Changing a nanobody against a DUF433 domain-containing protein

The target, a DUF433 domain-containing protein from Candidatus Sulfopaludibacter sp. SbA4: MIEMPTDPCIEIRNQGYYLAGSRISLDSVAYALKRGQTVEEILEDFPVIENRQRLEGAIAFIQAHPVEVDAYLAEQAERYEELRKQNPPSPELLERIRRYRESKGLKSA

The starting nanobody, numbered sequentially along its chain: QVQLQESGGGLVQPGGSLRLSCAASGTGGLSFFAGWYRQAPGKERELVASISTGGSTSYAESVEGRFTISRDNVKNTLYLQMNSLKPEDTAMYYCRDLISGSWGQGTQVTVSS

A model of the two together, with the target as the first chain:
């Protein structure tokens, strides 16, 4: 796992980085931003974040460490692909994901 | 804050190409995520493409394979190469800093025979 600088808004747990005091991963925030979601839209989609300042702290972390964050996100994408091959999602889950991605109109590279 | 200025729009025949540019100025330049939106008359703005500092991209299905987003982090400039243009691509195109939410003024692309 790519080692990133410490920050009060970010916690290291198991195999990833999370917003401190929540179950929301840094990956989730980064990919929401990549899809063009605003802070307001992210708070609506992830109400467990609970406050704007915590989300804004995570965004500031992404901005401050772009090389490390890009490398970390690439590493996590590879790990997700390996886990998916070992434990493939059900057809029903795949259909829900497909419908969600269609509703957002974007396809990740 | 960041200021964004688009250029490169124009009138082009179907099947043609255009390259849009977006110059970012002000504090910090382009943020970690930046993107292009478009808005046809009477429609909502839609995200066309986005890109990270390290080059990770996303595209709307309607443009995938035809458009290529890129960025120059030294010049703080965002680009959209638009190939195989169709009349449906006619819209005002906007550059956006996806972190700050800042918008450019827009550049018109018109695809017409």
């Amino acid at each position: 796992m790519i080692e990133m600088p410490t920050d009060p808004c970010i916690e290291i747990r198991n195999q990833g980085y999370y917003l401190a005091g929540s179950r929301i991963s840094l990956d989730s925030v980064a990919y929401a931003l990549k899809r063009g979601q605003t802070v307001e839209e992210i708070l609506e989609d992830f109400p467990v974040i609970e406050n704007r300042q915590r989300l804004e702290g995570a965004i500031a972390f992404i901005q401050a460490h772009p090389v490390e964050v890009d490398a970390y996100l690439a590493e996590q994408a590879e790990r997700y692909e390996e886990l998916r091959k070992q434990n493939p999602p059900s057809p029903e889950l795949l259909e829900r994901i497909r419908r969600y991605r269609e509703s957002k109109g974007l396809k990740s590279a | 804050q960041v200021q964004l200025q688009e250029s490169g729009g124009g009138l082009v025949q179907p099947g043609g190409s255009l390259r849009l540019s977006c110059a970012a100025s002000g504090t910090g330049g382009l943020s970690f995520f930046a993107g292009w939106y478009r808005q046809a008359p009477g429609k909502e703005r839609e995200l066309v493409a986005s890109i990270s500092t390290g080059g990770s991209t996303s595209y709307a299905e309607s443009v995938e394979g035809r458009f290529t987003i890129s960025r120059d982090n030294v010049k703080n400039t965002l680009y959209l190469q638009m190939n195989s243009l169709k009349p449906e691509d006619t819209a005002m195109y906007y550059c956006r800093d996806l972190i700050s939410g800042s918008w450019g003024q827009g550049t018109q692309v018109t695809v017409s025979s």

All structures and binding effects here are computed predictions, not measurements.

1. Can we order F32I/S58L without worrying about losing binding? The binder's F32, in CDR1, lies against target I62, P66, V69 and D70, with a backbone hydrogen bond to Q63. Its S58, in CDR2, touches target K34. Prediction: yes, binding should improve. I32 keeps the side-chain contacts but loses the bond, while L58 meets target R35, perhaps favoring arginine's hydrocarbon stem. Neither change can be credited alone. This candidate becomes the running best, on which the next is built.

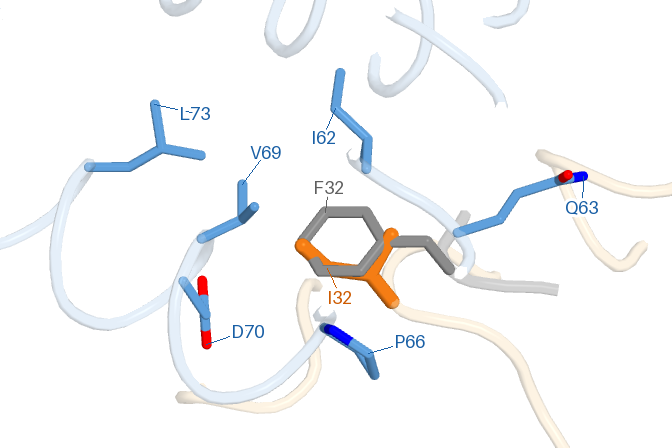
F32I beside target I62, P66, V69 and D70, with the old side chain gray, the new one orange and the target's residues blue. Each close-up shows one of several predicted models, with close polar atoms joined by dashes; some don't hold up in repeat predictions, and the text doesn't count them.

2. Is F33Y/T53I worth making? The binder's F33 (CDR1) nestles against target A30, L33 and K34, and its T53 (CDR2) grazes target P66 and D70. Prediction: probably not; binding falls sharply. No reliable complex emerges. A hydroxyl may suit the largely nonpolar patch around target L33 poorly, but either change could be responsible.

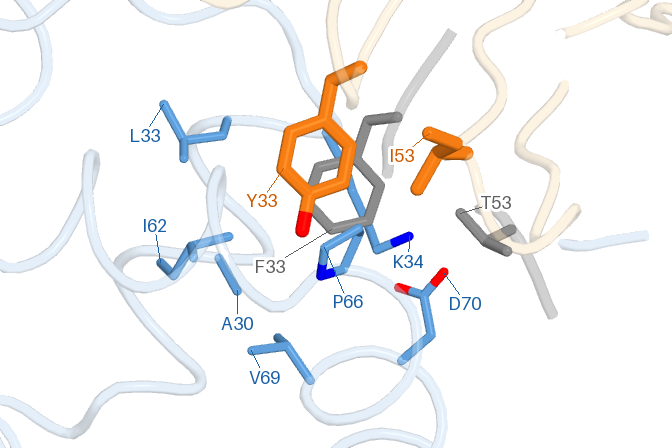
F33Y/T53I with target A30, L33, K34, P66 and D70.

3. Relative to the running best, is S31G/I32F a tighter or a looser binder? In CDR1, S31 has no steady contact, and I32 rests against target I62, P66, V69 and D70. Prediction: much tighter. The restored F32 also reaches target L73 and regains its backbone bond to Q63, which G31 just brushes. The ring probably fills this hydrophobic patch better, and glycine may help the loop settle, though their shares are unresolved. Both changes carry forward.

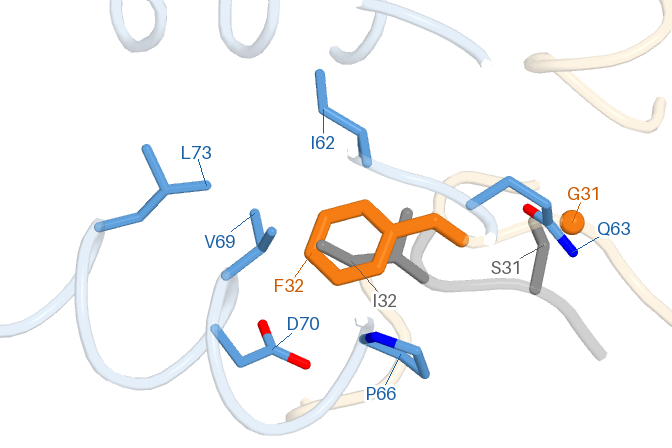
S31G/I32F with target I62, Q63, P66, V69, D70 and L73.

4. Does F33Q/S56Q sacrifice binding strength? The binder's F33 covers target A30, L33 and K34, and its S56 (CDR2) hydrogen-bonds to that same lysine. Prediction: yes, a great deal. The model cannot place this candidate with confidence. Trading a ring for a polar amide, or a short hydrogen-bonding side chain for a long one, could each disturb the grip around target K34.

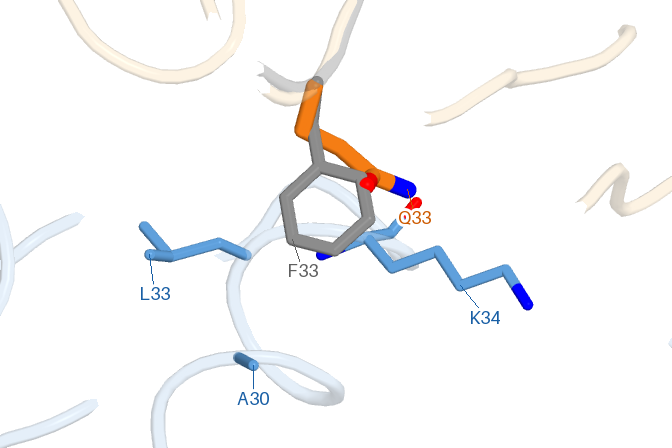
F33Q, laid onto the earlier design's pose, near target A30, L33 and K34.

5. If we make G31P/S56N, do we lose affinity? The binder's G31 only skims target Q63, while its S56 bonds to target K34. Prediction: yes, affinity falls steeply. There is no dependable binding arrangement to inspect. Proline may lock CDR1 into an unsuitable shape, or asparagine may miss the bond that serine makes.

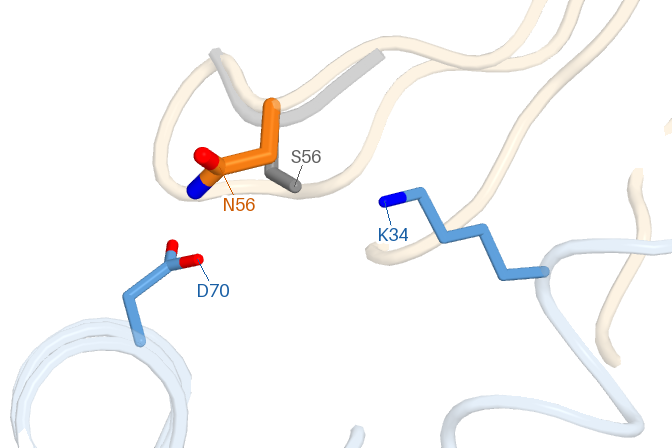
S56N, laid onto the earlier design's pose, near target K34 and D70.

6. Can we order G54N/S56P and expect to keep binding? In CDR2, the backbone of G54 hydrogen-bonds to target D70, and S56 bonds to target K34. Prediction: no, binding likely drops a long way. The complex is too uncertain to read. Proline lacks serine's hydroxyl, and both changes restrict the backbone, so the turn may no longer fit.

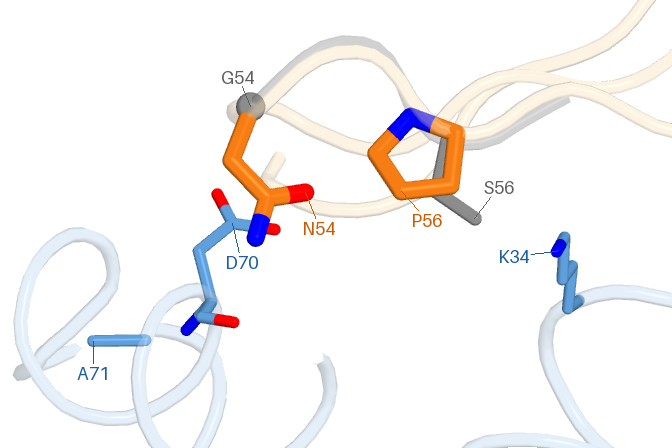
G54N/S56P, laid onto the earlier design's pose, near target K34, D70 and A71.

7. What about F32V/Y59V: is it worth it? The binder's F32 spans the target patch from I62 to L73, and its Y59 (CDR2) pairs backbone to backbone with target K107. Prediction: probably not; binding is much weaker. No convincing complex forms in the model. Valine is probably too small to cover the ring's patch, although Y59V may contribute too.

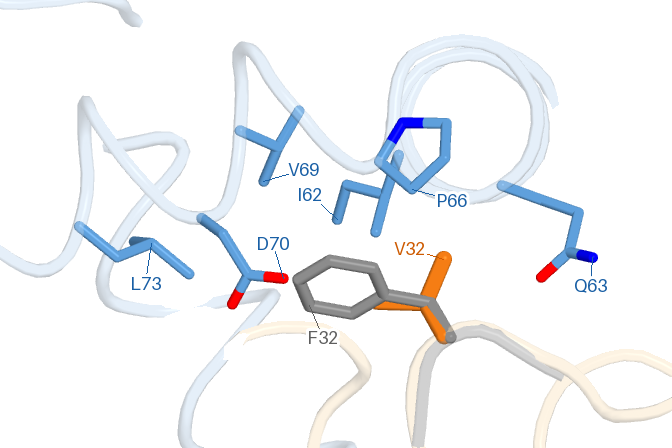
F32V, laid onto the earlier design's pose, near target I62, P66, V69, D70 and L73.

8. Does T53Y bind more tightly or more loosely than the running best? The binder's T53 leans on target P66. Prediction: more tightly. Y53 extends across target P66, V67 and D70, and its broad ring plausibly covers more of this helix than threonine can. Elsewhere, binder G28 gains a backbone bond to target Q63, while binder S52 loses its bond to D70. This candidate is the new running best.

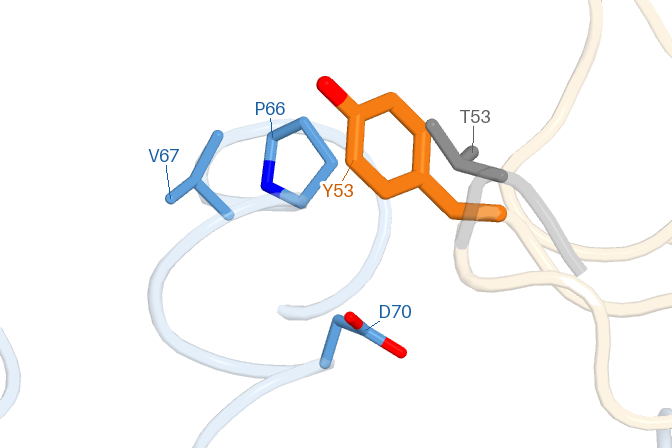
T53Y beside target P66, V67 and D70.

9. Does Y53P/L58D cost binding strength? The binder's Y53 lies along target P66, V67 and D70, and its L58 touches target R35 and L106. Prediction: yes, heavily. No trustworthy placement is found. Proline removes the ring and stiffens CDR2, while aspartate, despite the nearby arginine, puts a charge against a leucine. Either could explain the loss.

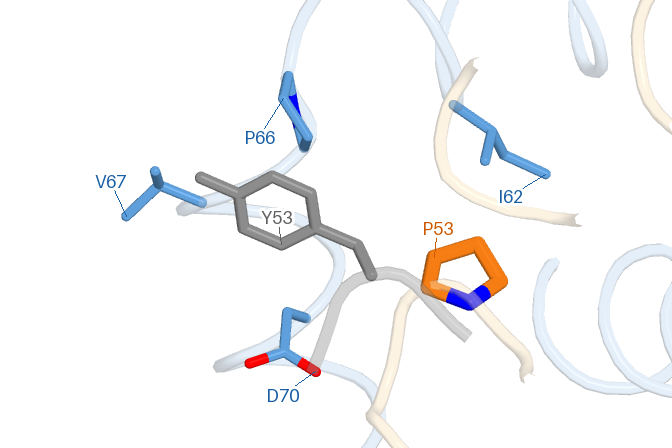
Y53P, laid onto the earlier design's pose, near target P66, V67 and D70.

10. If we make just L58A, do we lose affinity? The binder's L58 contacts both R35 and L106 of the target. Prediction: yes, affinity falls sharply. The model no longer settles on a credible complex. Alanine is probably too short to bridge those residues. The starting design manages with serine here, however, so size alone may not be the whole explanation.

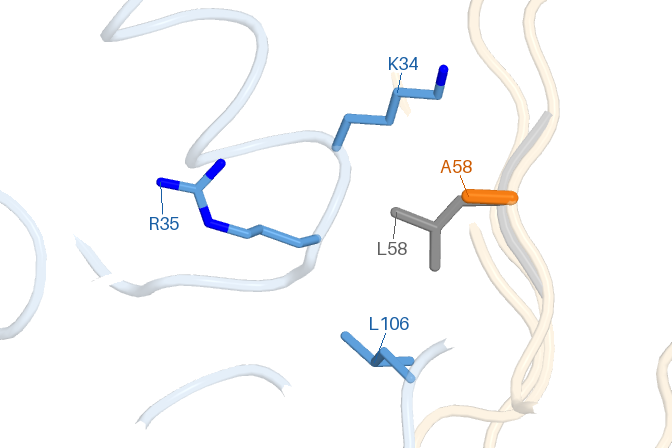
L58A, laid onto the earlier design's pose, near target K34, R35 and L106.

11. Can we order G31S/F33Y without fear for binding? The binder's G31 brushes target Q63, and its F33 sits against target A30, L33 and K34. Prediction: no, binding likely drops. S31 still only grazes Q63. Y33 keeps the ring's contacts and adds a hydrogen bond to the backbone of target A30, but binder G28 and I99 lose hold of target Q63, and Y53 leaves D70. Tyrosine thus seems to fit, though the two changes together may shift the loops unfavorably.

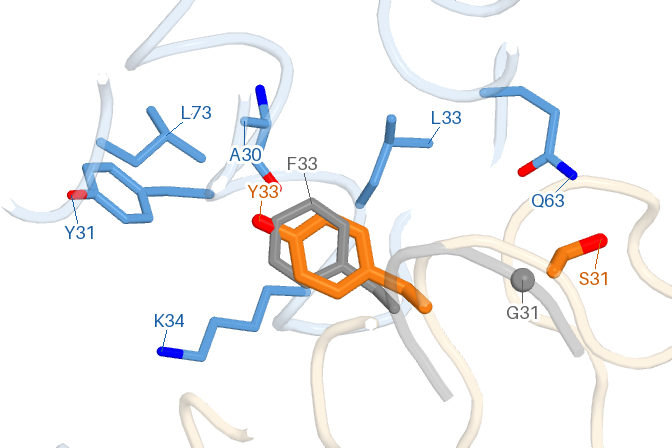
G31S/F33Y with target A30, L33, K34 and Q63.

12. Is G54T worth a try? The binder's G54 holds target D70 through its backbone. Prediction: probably not; binding falls sharply. T54 keeps that bond and adds a side-chain bond and close contact with D70, to which binder S52 also bonds. Yet binder Y53 loses D70, and G28 loses target Q63. A branched residue may strain a turn suited to glycine, though the contacts do not explain so large a loss.

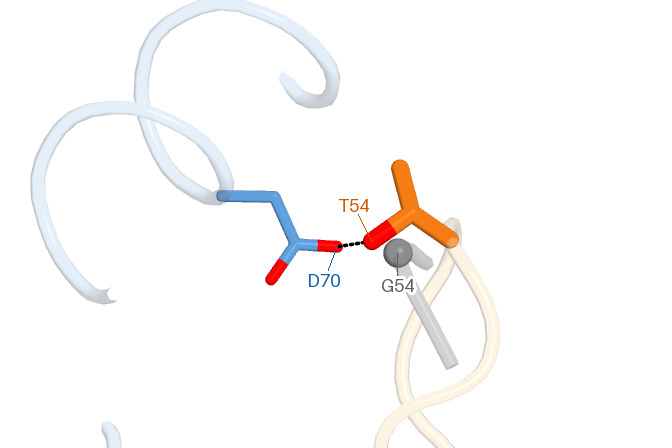
G54T beside target D70.

13. Is I99A tighter or looser than the running best? The binder's I99, in CDR3, touches target I59 and Q63. Prediction: looser. A99 reaches only Q63, and binder G28 loses its bond to that residue. The shorter side chain probably gives up useful hydrophobic contact with target I59.

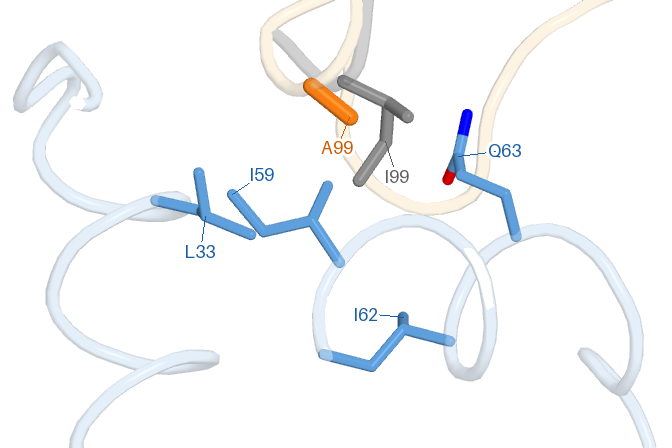
I99A with target L33, I59, I62 and Q63.

14. Does G54T/T57A sacrifice binding strength? These CDR2 residues both use backbone hydrogen bonds, G54 to target D70 and T57 to target K34. Prediction: yes, strength is sacrificed. T54 again adds contacts with D70, while A57 loses the bond and hardly reaches K34. The loss is milder than with G54T alone. A new backbone bond from binder Y53 to D70 might help, but the contacts give no clear reason.

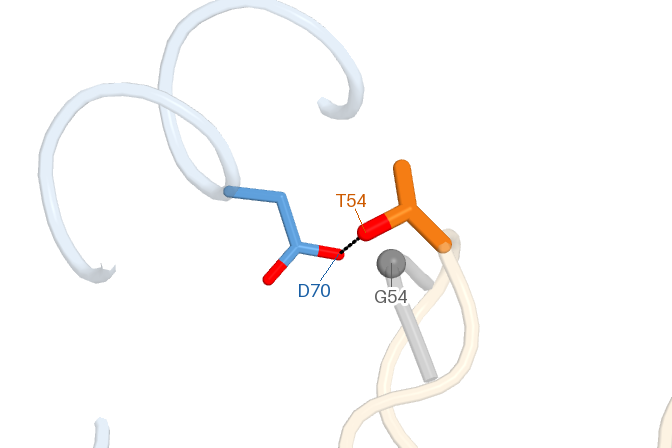
The G54T change of this pair, beside target D70.

15. If we make G28L/I99W, do we lose affinity? The backbone of binder G28 (CDR1) bonds to target Q63, and binder I99 meets target I59 and Q63. Prediction: yes, by a wide margin. The candidate finds no reliable seat on the target. Both changes add bulk near Q63, so crowding is plausible, as is lost flexibility in CDR1.

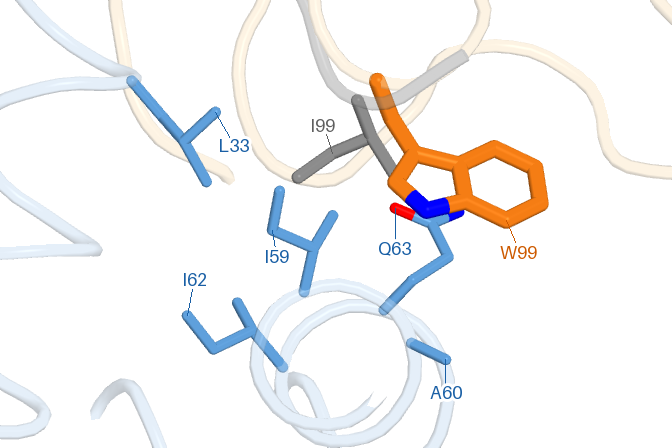
I99W, laid onto the earlier design's pose, near target L33, I59, I62 and Q63.

16. Can we safely order G54N/T57K? The binder's G54 and T57 make backbone bonds to target D70 and K34, respectively. Prediction: no, binding likely drops sharply. N54 touches D70 without the bond, and K57 pairs with the backbone of target A109 instead of K34. Losing both anchors probably hurts, though neither change is isolated.

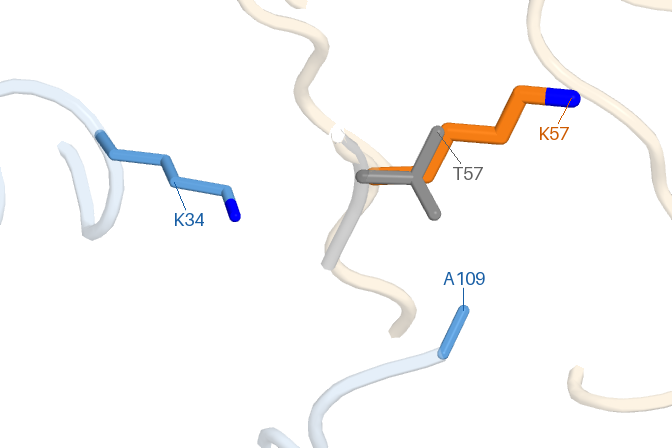
T57K with target K34 and A109.

The best design overall is candidate 8, which carries S31G/T53Y/S58L and is predicted to bind far better than the start: QVQLQESGGGLVQPGGSLRLSCAASGTGGLGFFAGWYRQAPGKERELVASISYGGSTLYAESVEGRFTISRDNVKNTLYLQMNSLKPEDTAMYYCRDLISGSWGQGTQVTVSS

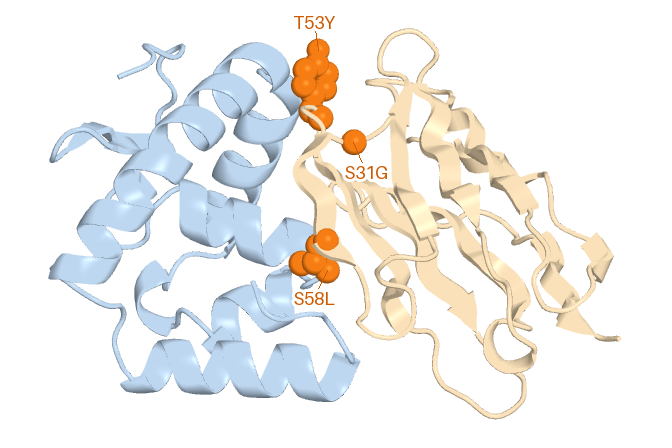
The final complex, with the target pale blue, the binder pale orange and side chains that differ from the start as orange spheres.

What does this target want from a binder? The predictions favor hydrophobic side chains of the right size. Three are aromatic: F32 on the target's I62–L73 patch, F33 against A30, L33 and K34, and Y53 over P66, V67 and D70. Two are aliphatic: L58 against target R35 and L106, and I99 against target I59 and Q63.

Hydrogen bonds frame this core. Binder S50, S56 and T57 hold target K34, G54 holds D70, and the G28 and F32 backbones hold Q63. At the edge, binder Y59 and E61 pair with the backbone of the target's tail, and E64 forms a salt bridge with K107.

The predictions argue against shrinking L58 or I99 to alanine and against replacing G54, even when that adds hydrogen bonds. They also lean toward keeping G31 and S56 and avoiding prolines in these loops or extra bulk near target Q63, although that evidence comes only from paired changes.